# Nanobody design against a Bacillota penicillin-binding protein

Target sequence (possibly a single domain of the protein): MRFYDSEIKVLEVLWEHGELTAGQIAEILGKEDGWKRTTAYTVVQKCVDKGYIERKKPKFTCKALITKEEAQMSSVSEQIEKSYPSKIAFFKAYLNKDNLTNDEIKGLFQVIDDLKK

Starting nanobody, numbered sequentially along the chain: QVQLQESGGGSVQPGGSLTLSCAASGYTSGIYRMGWFRQAPGKENEGVAAITWEFGRTTYADSVKGRFTISRDNAKDTVYLRMNSLKPEDTAIYYCASVSDGDDPGGLRYYWGQGTQVTVSS

Computed backbone of the complex, before any changes:
Amino acid sequence: MRFYDSEIKVLEVLWEHGELTAGQIAEILGKEDGWKRTTAYTVVQKCVDKGYIERKKPKFTCKALITKEEAQMSSVSEQIEKSYPSKIAFFKAYLNKDNLTNDEIKGLFQVIDDLKK
Amino acid sequence: QVQLQESGGGSVQPGGSLTLSCAASGYTSGIYRMGWFRQAPGKENEGVAAITWEFGRTTYADSVKGRFTISRDNAKDTVYLRMNSLKPEDTAIYYCASVSDGDDPGGLRYYWGQGTQVTVSS
Repeated sequence: MRFYDSEIKVLEVLWEHGELTAGQIAEILGKEDGWKRTTAYTVVQKCVDKGYIERKKPKFTCKALITKEEAQMSSVSEQIEKSYPSKIAFFKAYLNKDNLTNDEIKGLFQVIDDLKK
Repeated sequence: QVQLQESGGGSVQPGGSLTLSCAASGYTSGIYRMGWFRQAPGKENEGVAAITWEFGRTTYADSVKGRFTISRDNAKDTVYLRMNSLKPEDTAIYYCASVSDGDDPGGLRYYWGQGTQVTVSS
């Protein structure tokens, strides 16, 4: 999933400050990045519509529904899907580019064993 | 052409269960989120449940939490709404809806199905 820079800026505010109203988000982005309030409201609404943010009644506070780690992994996954015909094709290419140490091989077995659970 | 097709509606007694499904077709770009709205006669539309496509994050109306479960099957482009412990106030037309990329960069597009009737009465 590719995220626009503006969407990431809104999410970063929520990851750092916790739950905020759209007006509070707009205040922060206005001070830090020079955003107009209308821009902040538009981007917040897009994030709500996409499901990145939940806007809760009655105060209409916004809560991030995805974590920073999830957003980063989603962007990496999209790039892999664009460049390789399968996840296995990617792993073959990535793991074959260097010689793995014994510790790295052991770690890969542990990762695979954990996925079996 | 994008289409959302609901099924699974019907009549049940209070306390009964139904499962709605919504099959999506015709998308040329990614789906961000799918969900269900309902409208009872003479009332405003109410969001019921939604699920994000990539991460499976769910949201529910307070009135259905603990009774309804939304799920998805990404391979079939289908969402399901399992409705348990149905009450007369759950009677409504249930509409499937989706959010995807629009034609313009950064724009969104919204789609709705034709709706399926759910009736809960003794």

All structures and binding outcomes here are predictions from models of the complex, not measurements.

## CDR contacts with target Lys50 and Glu70

Step 1, p.Leu108Val in CDR3, is predicted to be harmless but no gain. Leucine rests against target Lys46 and Lys50. The shorter valine keeps Lys50 and trades Lys46 for Asp49, while binder Gly106 loses its backbone hydrogen bond to Lys46. The starting design stays.

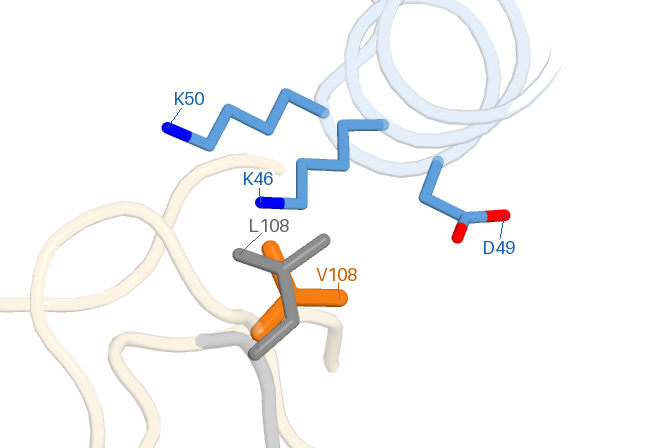
p.Leu108Val beside target Lys46, Asp49 and Lys50, with the old side chain gray, the new one orange and target residues blue. These views use one predicted model apiece and draw its polar contacts as dashes; the text counts only contacts that most of the models share.

With p.Arg57His in CDR2, step 2 is expected to be a stronger binder. Histidine preserves arginine's hydrogen bond to the backbone of target Leu65, replaces the salt bridge to Glu70 with a hydrogen bond, and adds packing against Ile66. A compact ring may suit this partly nonpolar spot better than a long, flexible cation. This becomes the best design so far.

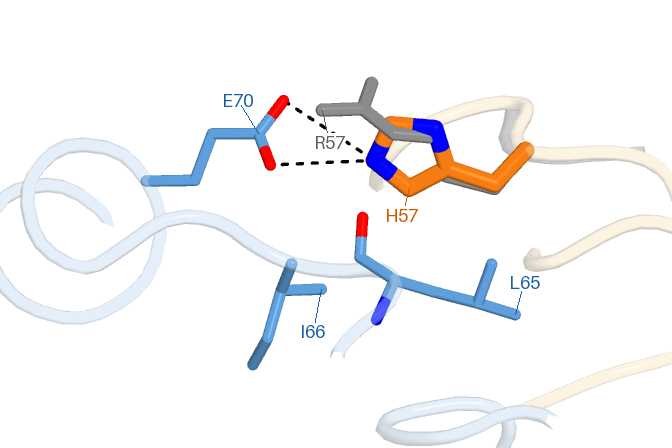
p.Arg57His with target Leu65, Ile66 and Glu70.

Step 3 combines p.Arg33Asn/p.Glu54Tyr/p.Asp101Glu, one in each CDR, and is predicted to be helpful. Asn33 keeps the contact with target Lys50 and hydrogen-bonds to the Asp49 backbone, as Arg33 did in the starting design but not after step 2. It also removes a positive charge beside that lysine. Tyr54 still lies against target Met1, though glutamate's hydrogen bond to Ser74 goes, as does binder Phe55's contact with that serine. Glu101 grazes target Tyr4, where aspartate had no steady partner. The credit cannot be divided, and all three carry forward.

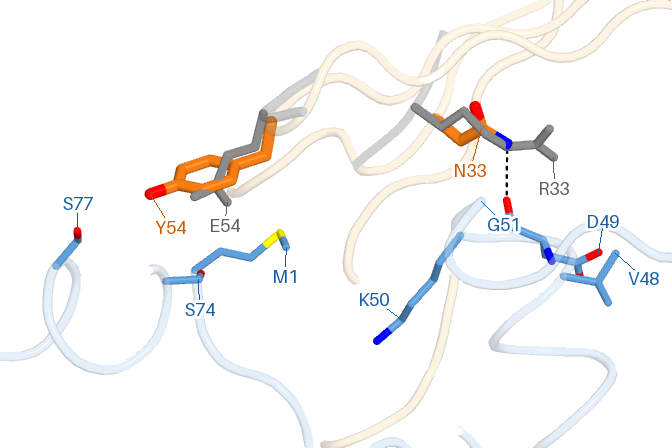
p.Arg33Asn and p.Glu54Tyr with target Met1, Asp49, Lys50 and Ser74.

Step 4, p.Tyr54Trp/p.Pro105Phe/p.Gly106Tyr, is expected to be a weaker binder than the best design so far. In CDR3, both new rings pack on target Tyr4, and the backbone hydrogen bond to Tyr4 moves from binder position 106 to 105, while the bond to Lys46 remains. In CDR2, Trp54 loses the contact with target Met1. That loss may outweigh the added packing, and the set is dropped.

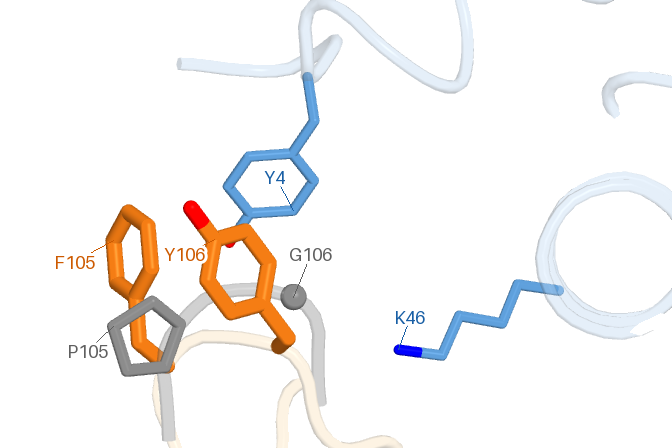
p.Gly106Tyr and p.Pro105Phe with target Tyr4 and Lys46.

## The target's Glu54 strand and neighboring helix

In step 5, p.Thr59Val/p.Glu101Ile is predicted to be very harmful, and no reliable binding arrangement emerges. Binder Thr59, in CDR2, normally sits against target Glu54, and valine offers a similar shape without the hydroxyl. Isoleucine removes a charge from a position that only brushes target Tyr4. Such modest contacts do not explain so large a decline.

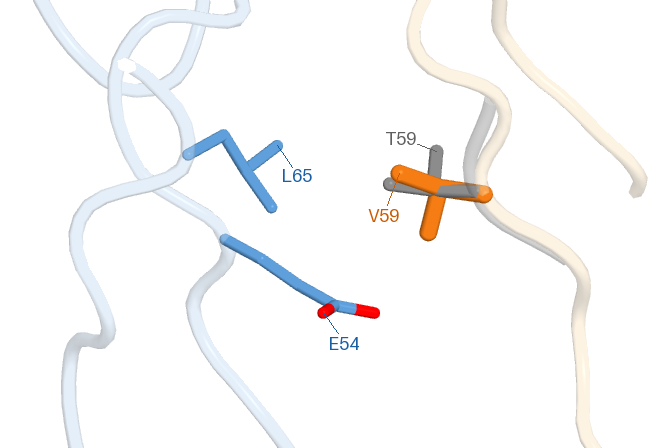
p.Thr59Val near target Glu54 and Leu65, overlaid on the earlier design's pose.

Step 6 introduces p.Tyr32Trp/p.Asn33Leu/p.Thr59Tyr and is expected to be a much weaker binder, with its placement on the target uncertain. Leucine cannot make Asn33's side-chain hydrogen bond to the target's Asp49 backbone, and the larger rings could crowd target Lys50 and Glu54. Neither step 5 nor step 6 is retained.

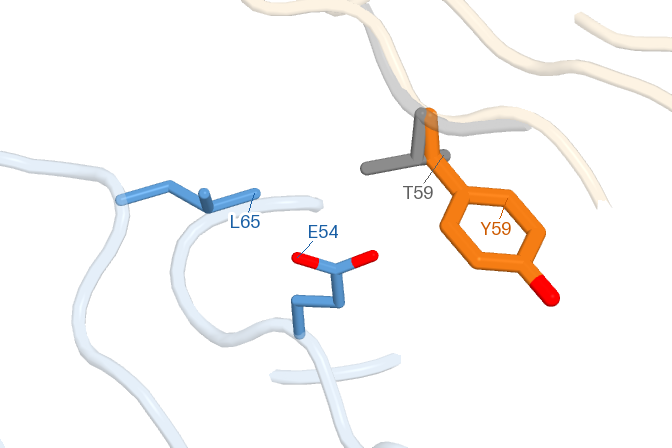
p.Thr59Tyr near target Glu54 and Leu65, overlaid on the earlier design's pose.

On its own, p.Tyr32His in CDR1 is predicted to be harmless in step 7. Histidine packs on target Lys50 just as tyrosine does, suggesting that a smaller ring can also cover the lysine's hydrocarbon stem. With no clear gain, Tyr32 stays.

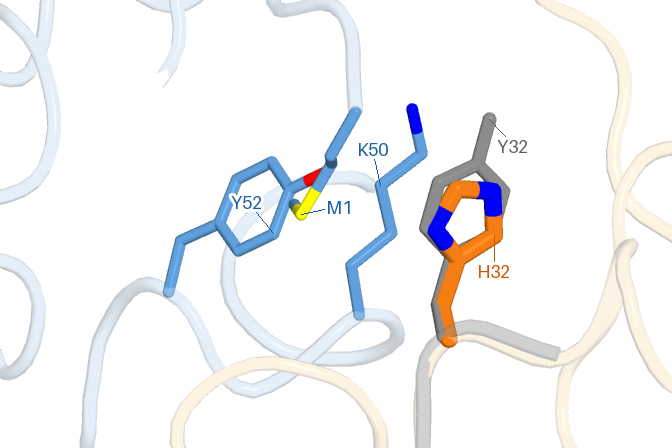
p.Tyr32His with target Met1, Lys50 and Tyr52.

Step 8 makes p.Glu101Phe/p.Leu108Tyr in CDR3, a pair predicted to be highly harmful. The model cannot place the nanobody with confidence. Leu108 fits against target Lys46 and Lys50, where a rigid ring may be too bulky, but phenylalanine near target Tyr4 could equally be responsible. Both are discarded.

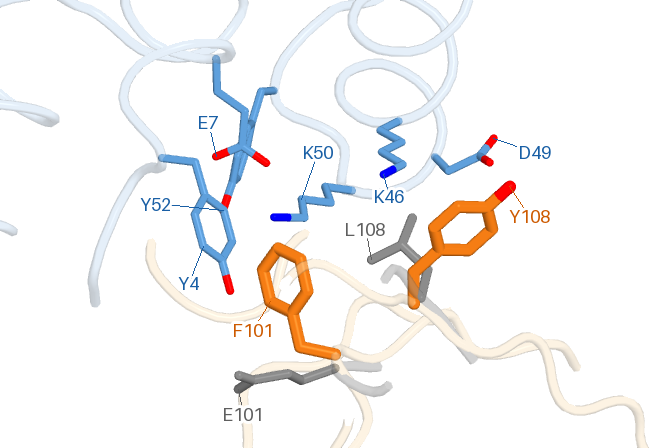
p.Leu108Tyr and p.Glu101Phe near target Tyr4, Lys46 and Lys50, overlaid on the earlier design's pose.

The step 9 variant, p.Tyr32Gly/p.Tyr110Glu, is expected to be a far weaker binder and yields no dependable complex. Glycine removes the ring against target Lys50. In CDR3, Tyr110 both packs on and hydrogen-bonds to target Asp49, so glutamate there would probably bring two negative charges together. Both tyrosines stay.

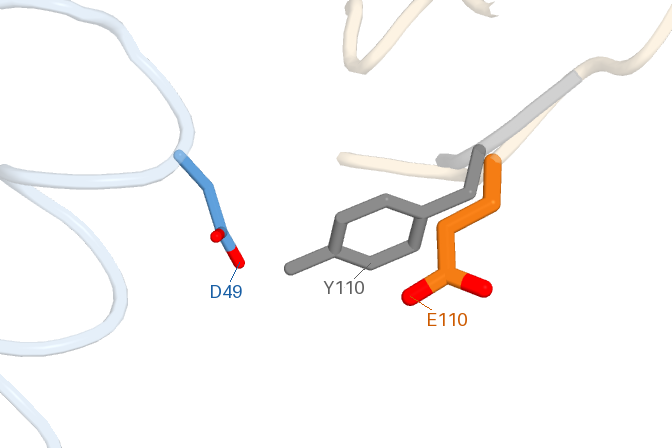
p.Tyr110Glu near target Asp49, overlaid on the earlier design's pose.

## The target's Phe3–Ile66 patch and Asp49

For step 10, p.Phe55Leu/p.Gly106Asp is predicted to be harmful. Binder Phe55 spans target Met1, Phe3, Ile66 and Glu70, whereas leucine reaches only Met1 and Glu70. Asp106 keeps the backbone hydrogen bonds to target Tyr4 and Lys46 and adds packing on Tyr4, to which binder Pro105 also gains a backbone bond. The lost hydrophobic coverage seems the likelier cause, though the new charge is not tested separately. The pair is dropped.

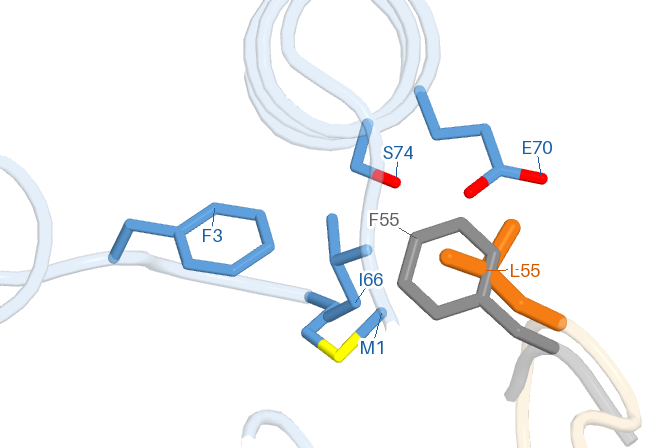
p.Phe55Leu with target Met1, Phe3, Ile66 and Glu70.

Step 11, p.Tyr54Ile/p.Phe55Leu/p.Tyr110Phe, is expected to be a much weaker binder, without a credible docked structure. It removes both CDR2 rings that lie against target Met1, along with the hydroxyl that lets Tyr110 hydrogen-bond to target Asp49.

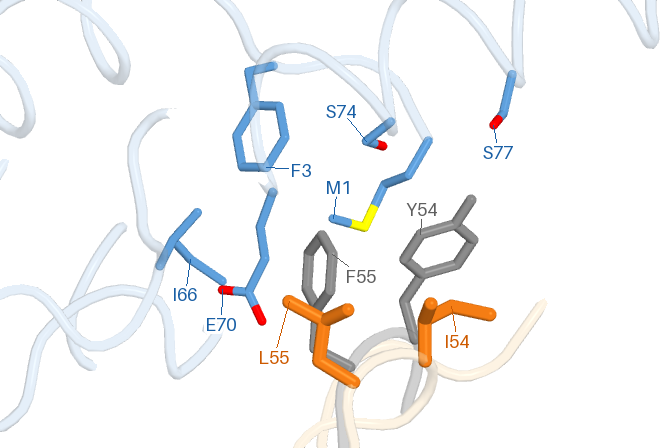
p.Phe55Leu and p.Tyr54Ile near target Met1, Phe3 and Ile66, overlaid on the earlier design's pose.

Step 12 brings p.Phe55His/p.Thr59Asp/p.Tyr110His and is predicted to be severely harmful, leaving the binding mode unresolved. His55 is more polar than the target's Phe3–Ile66 patch probably favors, Asp59 would put an acid beside target Glu54, and His110 may be too short to reach Asp49.

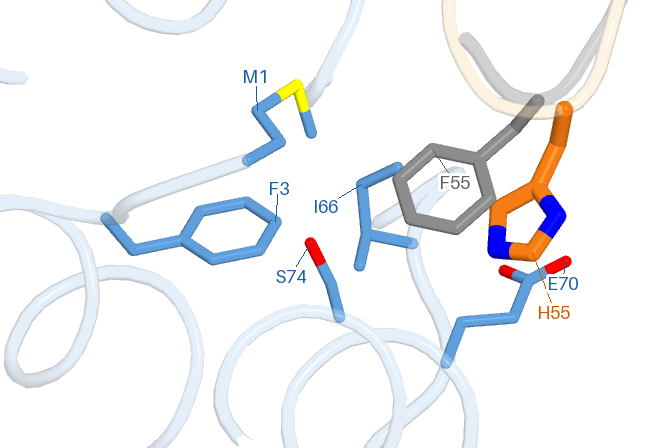
p.Phe55His near target Phe3, Ile66 and Glu70, overlaid on the earlier design's pose.

With p.Thr59Ala/p.Val99His/p.Tyr110Asn, step 13 is expected to be a far weaker binder, and its position on the target is unclear. Alanine offers less surface to target Glu54. The other two substitutions alter both CDR3 side chains that pack on target Asp49, possibly spoiling their joint fit. Nothing from steps 11 to 13 is kept.

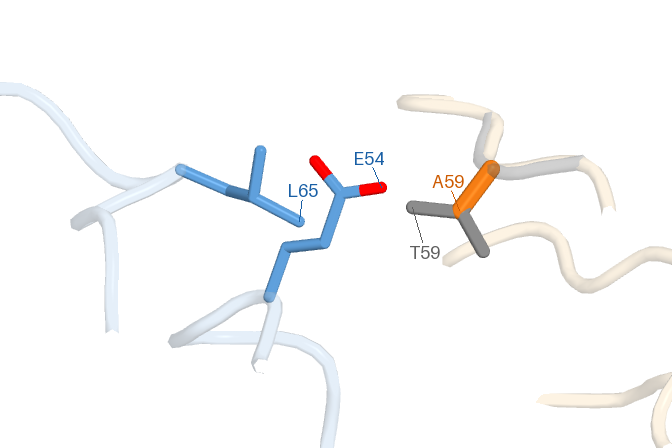
p.Thr59Ala near target Glu54 and Leu65, overlaid on the earlier design's pose.

## The target's Asp49–Gly51 segment and N-terminus

In step 14, p.Asn33Gly alone is predicted to be very harmful and gives no trustworthy complex. Glycine has no side chain to hydrogen-bond to the target's Asp49 backbone or pack on Lys50, and it may also loosen CDR1. Both arginine and asparagine support a modeled complex, so this position appears to need a side chain that reaches the target. Asn33 stays.

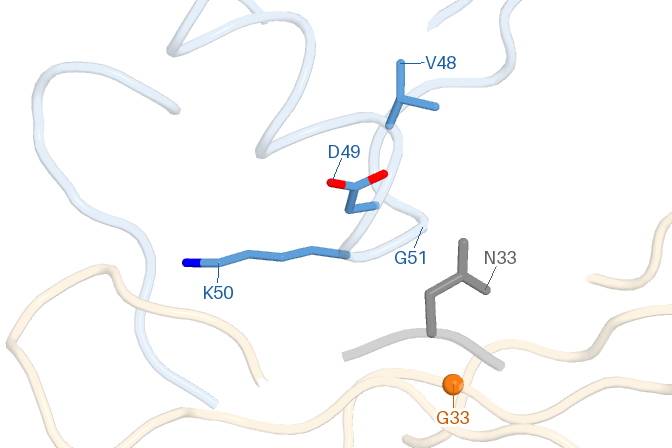
p.Asn33Gly with target Val48, Asp49, Lys50 and Gly51.

Step 15, p.Thr52Ser/p.Gly106Gln, is expected to be a stronger binder. In CDR2, threonine's packing on target Gly51 gives way to serine's light touch on Lys50 and Gly51. Gln106 retains the backbone hydrogen bonds to target Tyr4 and Lys46 and adds packing on Tyr4. Binder Tyr32 also gains contact with target Met1, and binder Tyr54 and Phe55 with Ser74, so the smaller serine may let the loops settle closer. Tyr106 and Asp106 packed on Tyr4 too, in variants predicted to be weaker, so that contact is no guarantee of improvement. The pair enters the best design so far.

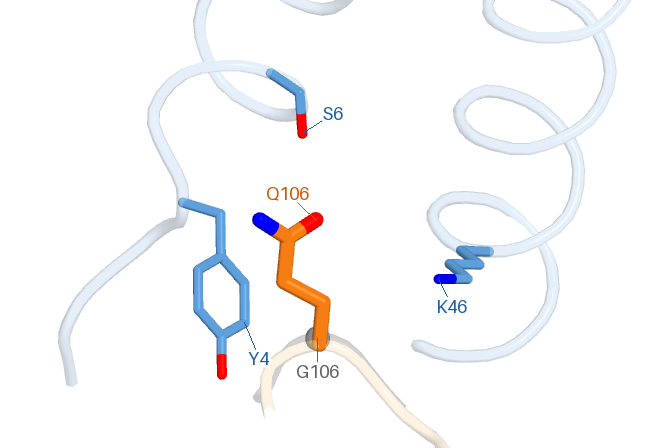
p.Gly106Gln with target Tyr4, Ser6 and Lys46.

Against this design, p.Tyr32Glu/p.Val99Leu/p.Tyr110Ile in step 16 is predicted to be highly harmful, with no convincing fit. Glutamate could in principle pair with target Lys50, but it replaces a ring covering both Met1 and Lys50. At target Asp49, Leu99 adds bulk and Ile110 cannot supply tyrosine's hydrogen bond.

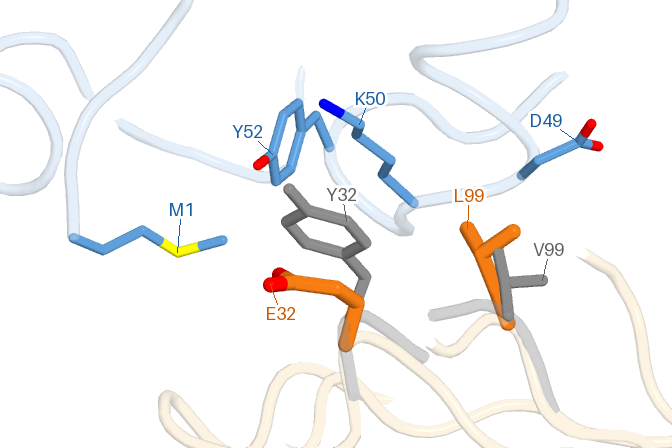
p.Tyr32Glu and p.Val99Leu near target Met1, Asp49 and Lys50, overlaid on the earlier design's pose.

Step 17 carries p.Tyr32Trp/p.Thr59His/p.Leu108Asp and is expected to be a much weaker binder, its orientation undetermined. Binder Thr59 now touches target Leu65 as well as Glu54, and histidine may not fit there. Tryptophan could crowd target Met1 and Lys50. Asp108 complements the charge of target Lys46 and Lys50 but gives up leucine's nonpolar surface.

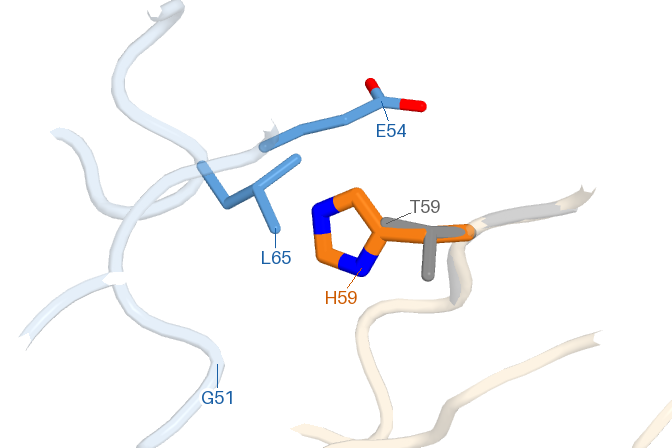
p.Thr59His near target Gly51, Glu54 and Leu65, overlaid on the earlier design's pose.

The substitutions of step 18, p.Tyr32Pro/p.Asn33Val/p.Phe55Leu, are together predicted to be severely harmful, and the model finds no secure placement. Proline removes the aromatic contact with target Met1 and Lys50 and may distort CDR1. Valine lacks the amide that bonds to target Asp49, and leucine probably covers less of the Phe3–Ile66 patch, as in step 10. Steps 16 to 18 are all set aside.

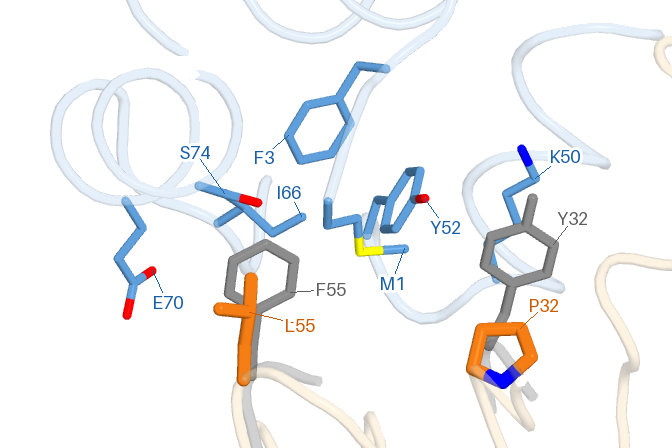
p.Phe55Leu and p.Tyr32Pro near target Met1, Phe3, Lys50 and Ile66, overlaid on the earlier design's pose.

Step 19, p.Gly30Ser/p.Tyr32His/p.Ser100Val, is predicted to be harmless, with no clear benefit. Binder positions 30 and 100 make no steady target contact before or after. His32 keeps target Lys50 but loses Met1, and binder Tyr54 loses Ser74. Meanwhile, binder Glu101 gains a salt bridge to target Lys50 and both packing and a hydrogen bond with Tyr4. Gains and losses appear to cancel, and the set is not adopted.

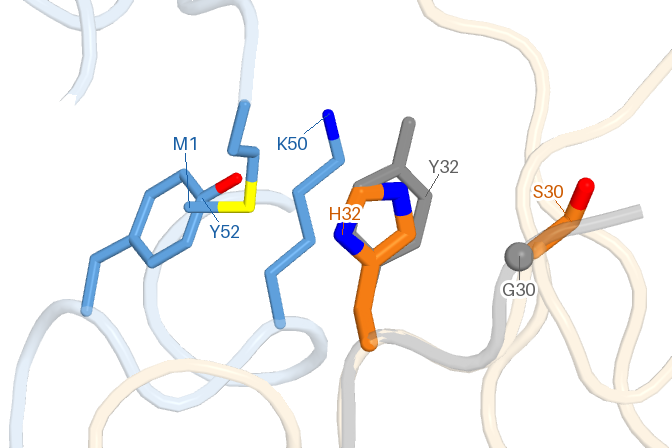
p.Tyr32His and p.Gly30Ser with target Met1, Lys50 and Tyr52.

## The interface as a whole

The best design overall comes from step 15 and carries p.Arg33Asn/p.Thr52Ser/p.Glu54Tyr/p.Arg57His/p.Asp101Glu/p.Gly106Gln. It is expected to be a far stronger binder than the starting nanobody, although confidence in its modeled interface is only moderate.

Final sequence: QVQLQESGGGSVQPGGSLTLSCAASGYTSGIYNMGWFRQAPGKENEGVAAISWYFGHTTYADSVKGRFTISRDNAKDTVYLRMNSLKPEDTAIYYCASVSEGDDPQGLRYYWGQGTQVTVSS

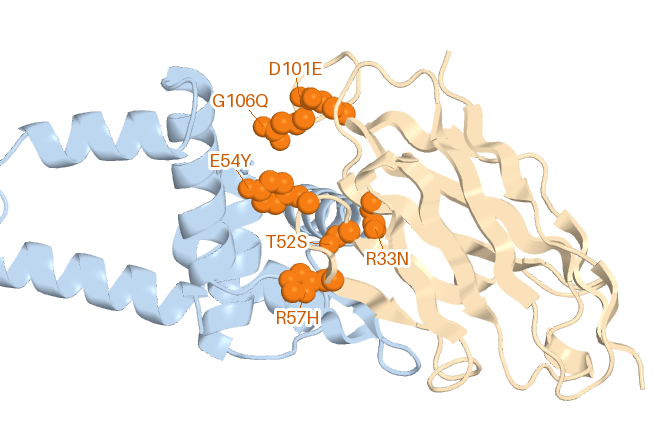
The final complex, with the target pale blue, the binder pale orange and side chains that differ from the start as orange spheres.

Around target Lys46, Asp49 and Lys50, the predictions favor a hydrogen-bonding side chain such as asparagine at binder position 33, tyrosine or histidine at 32, valine at 99, leucine or valine at 108, and tyrosine at 110. Beside target Tyr4, they favor backbone hydrogen bonds from position 106, with glutamine there paired with serine at 52.

In CDR2, they favor Tyr54 against target Met1, Phe55 across the Phe3–Ile66 patch, His57 at Leu65 and Glu70, and Thr59 against the target's Glu54 strand.

The models argue against glycine at binder position 33, smaller or more polar residues at 55, and acids facing target Asp49 or Glu54. Every variant replacing Thr59 or Tyr110 is predicted to be far weaker. Apart from position 33, these warnings rest on combined substitutions, so they do not establish what each residue contributes alone.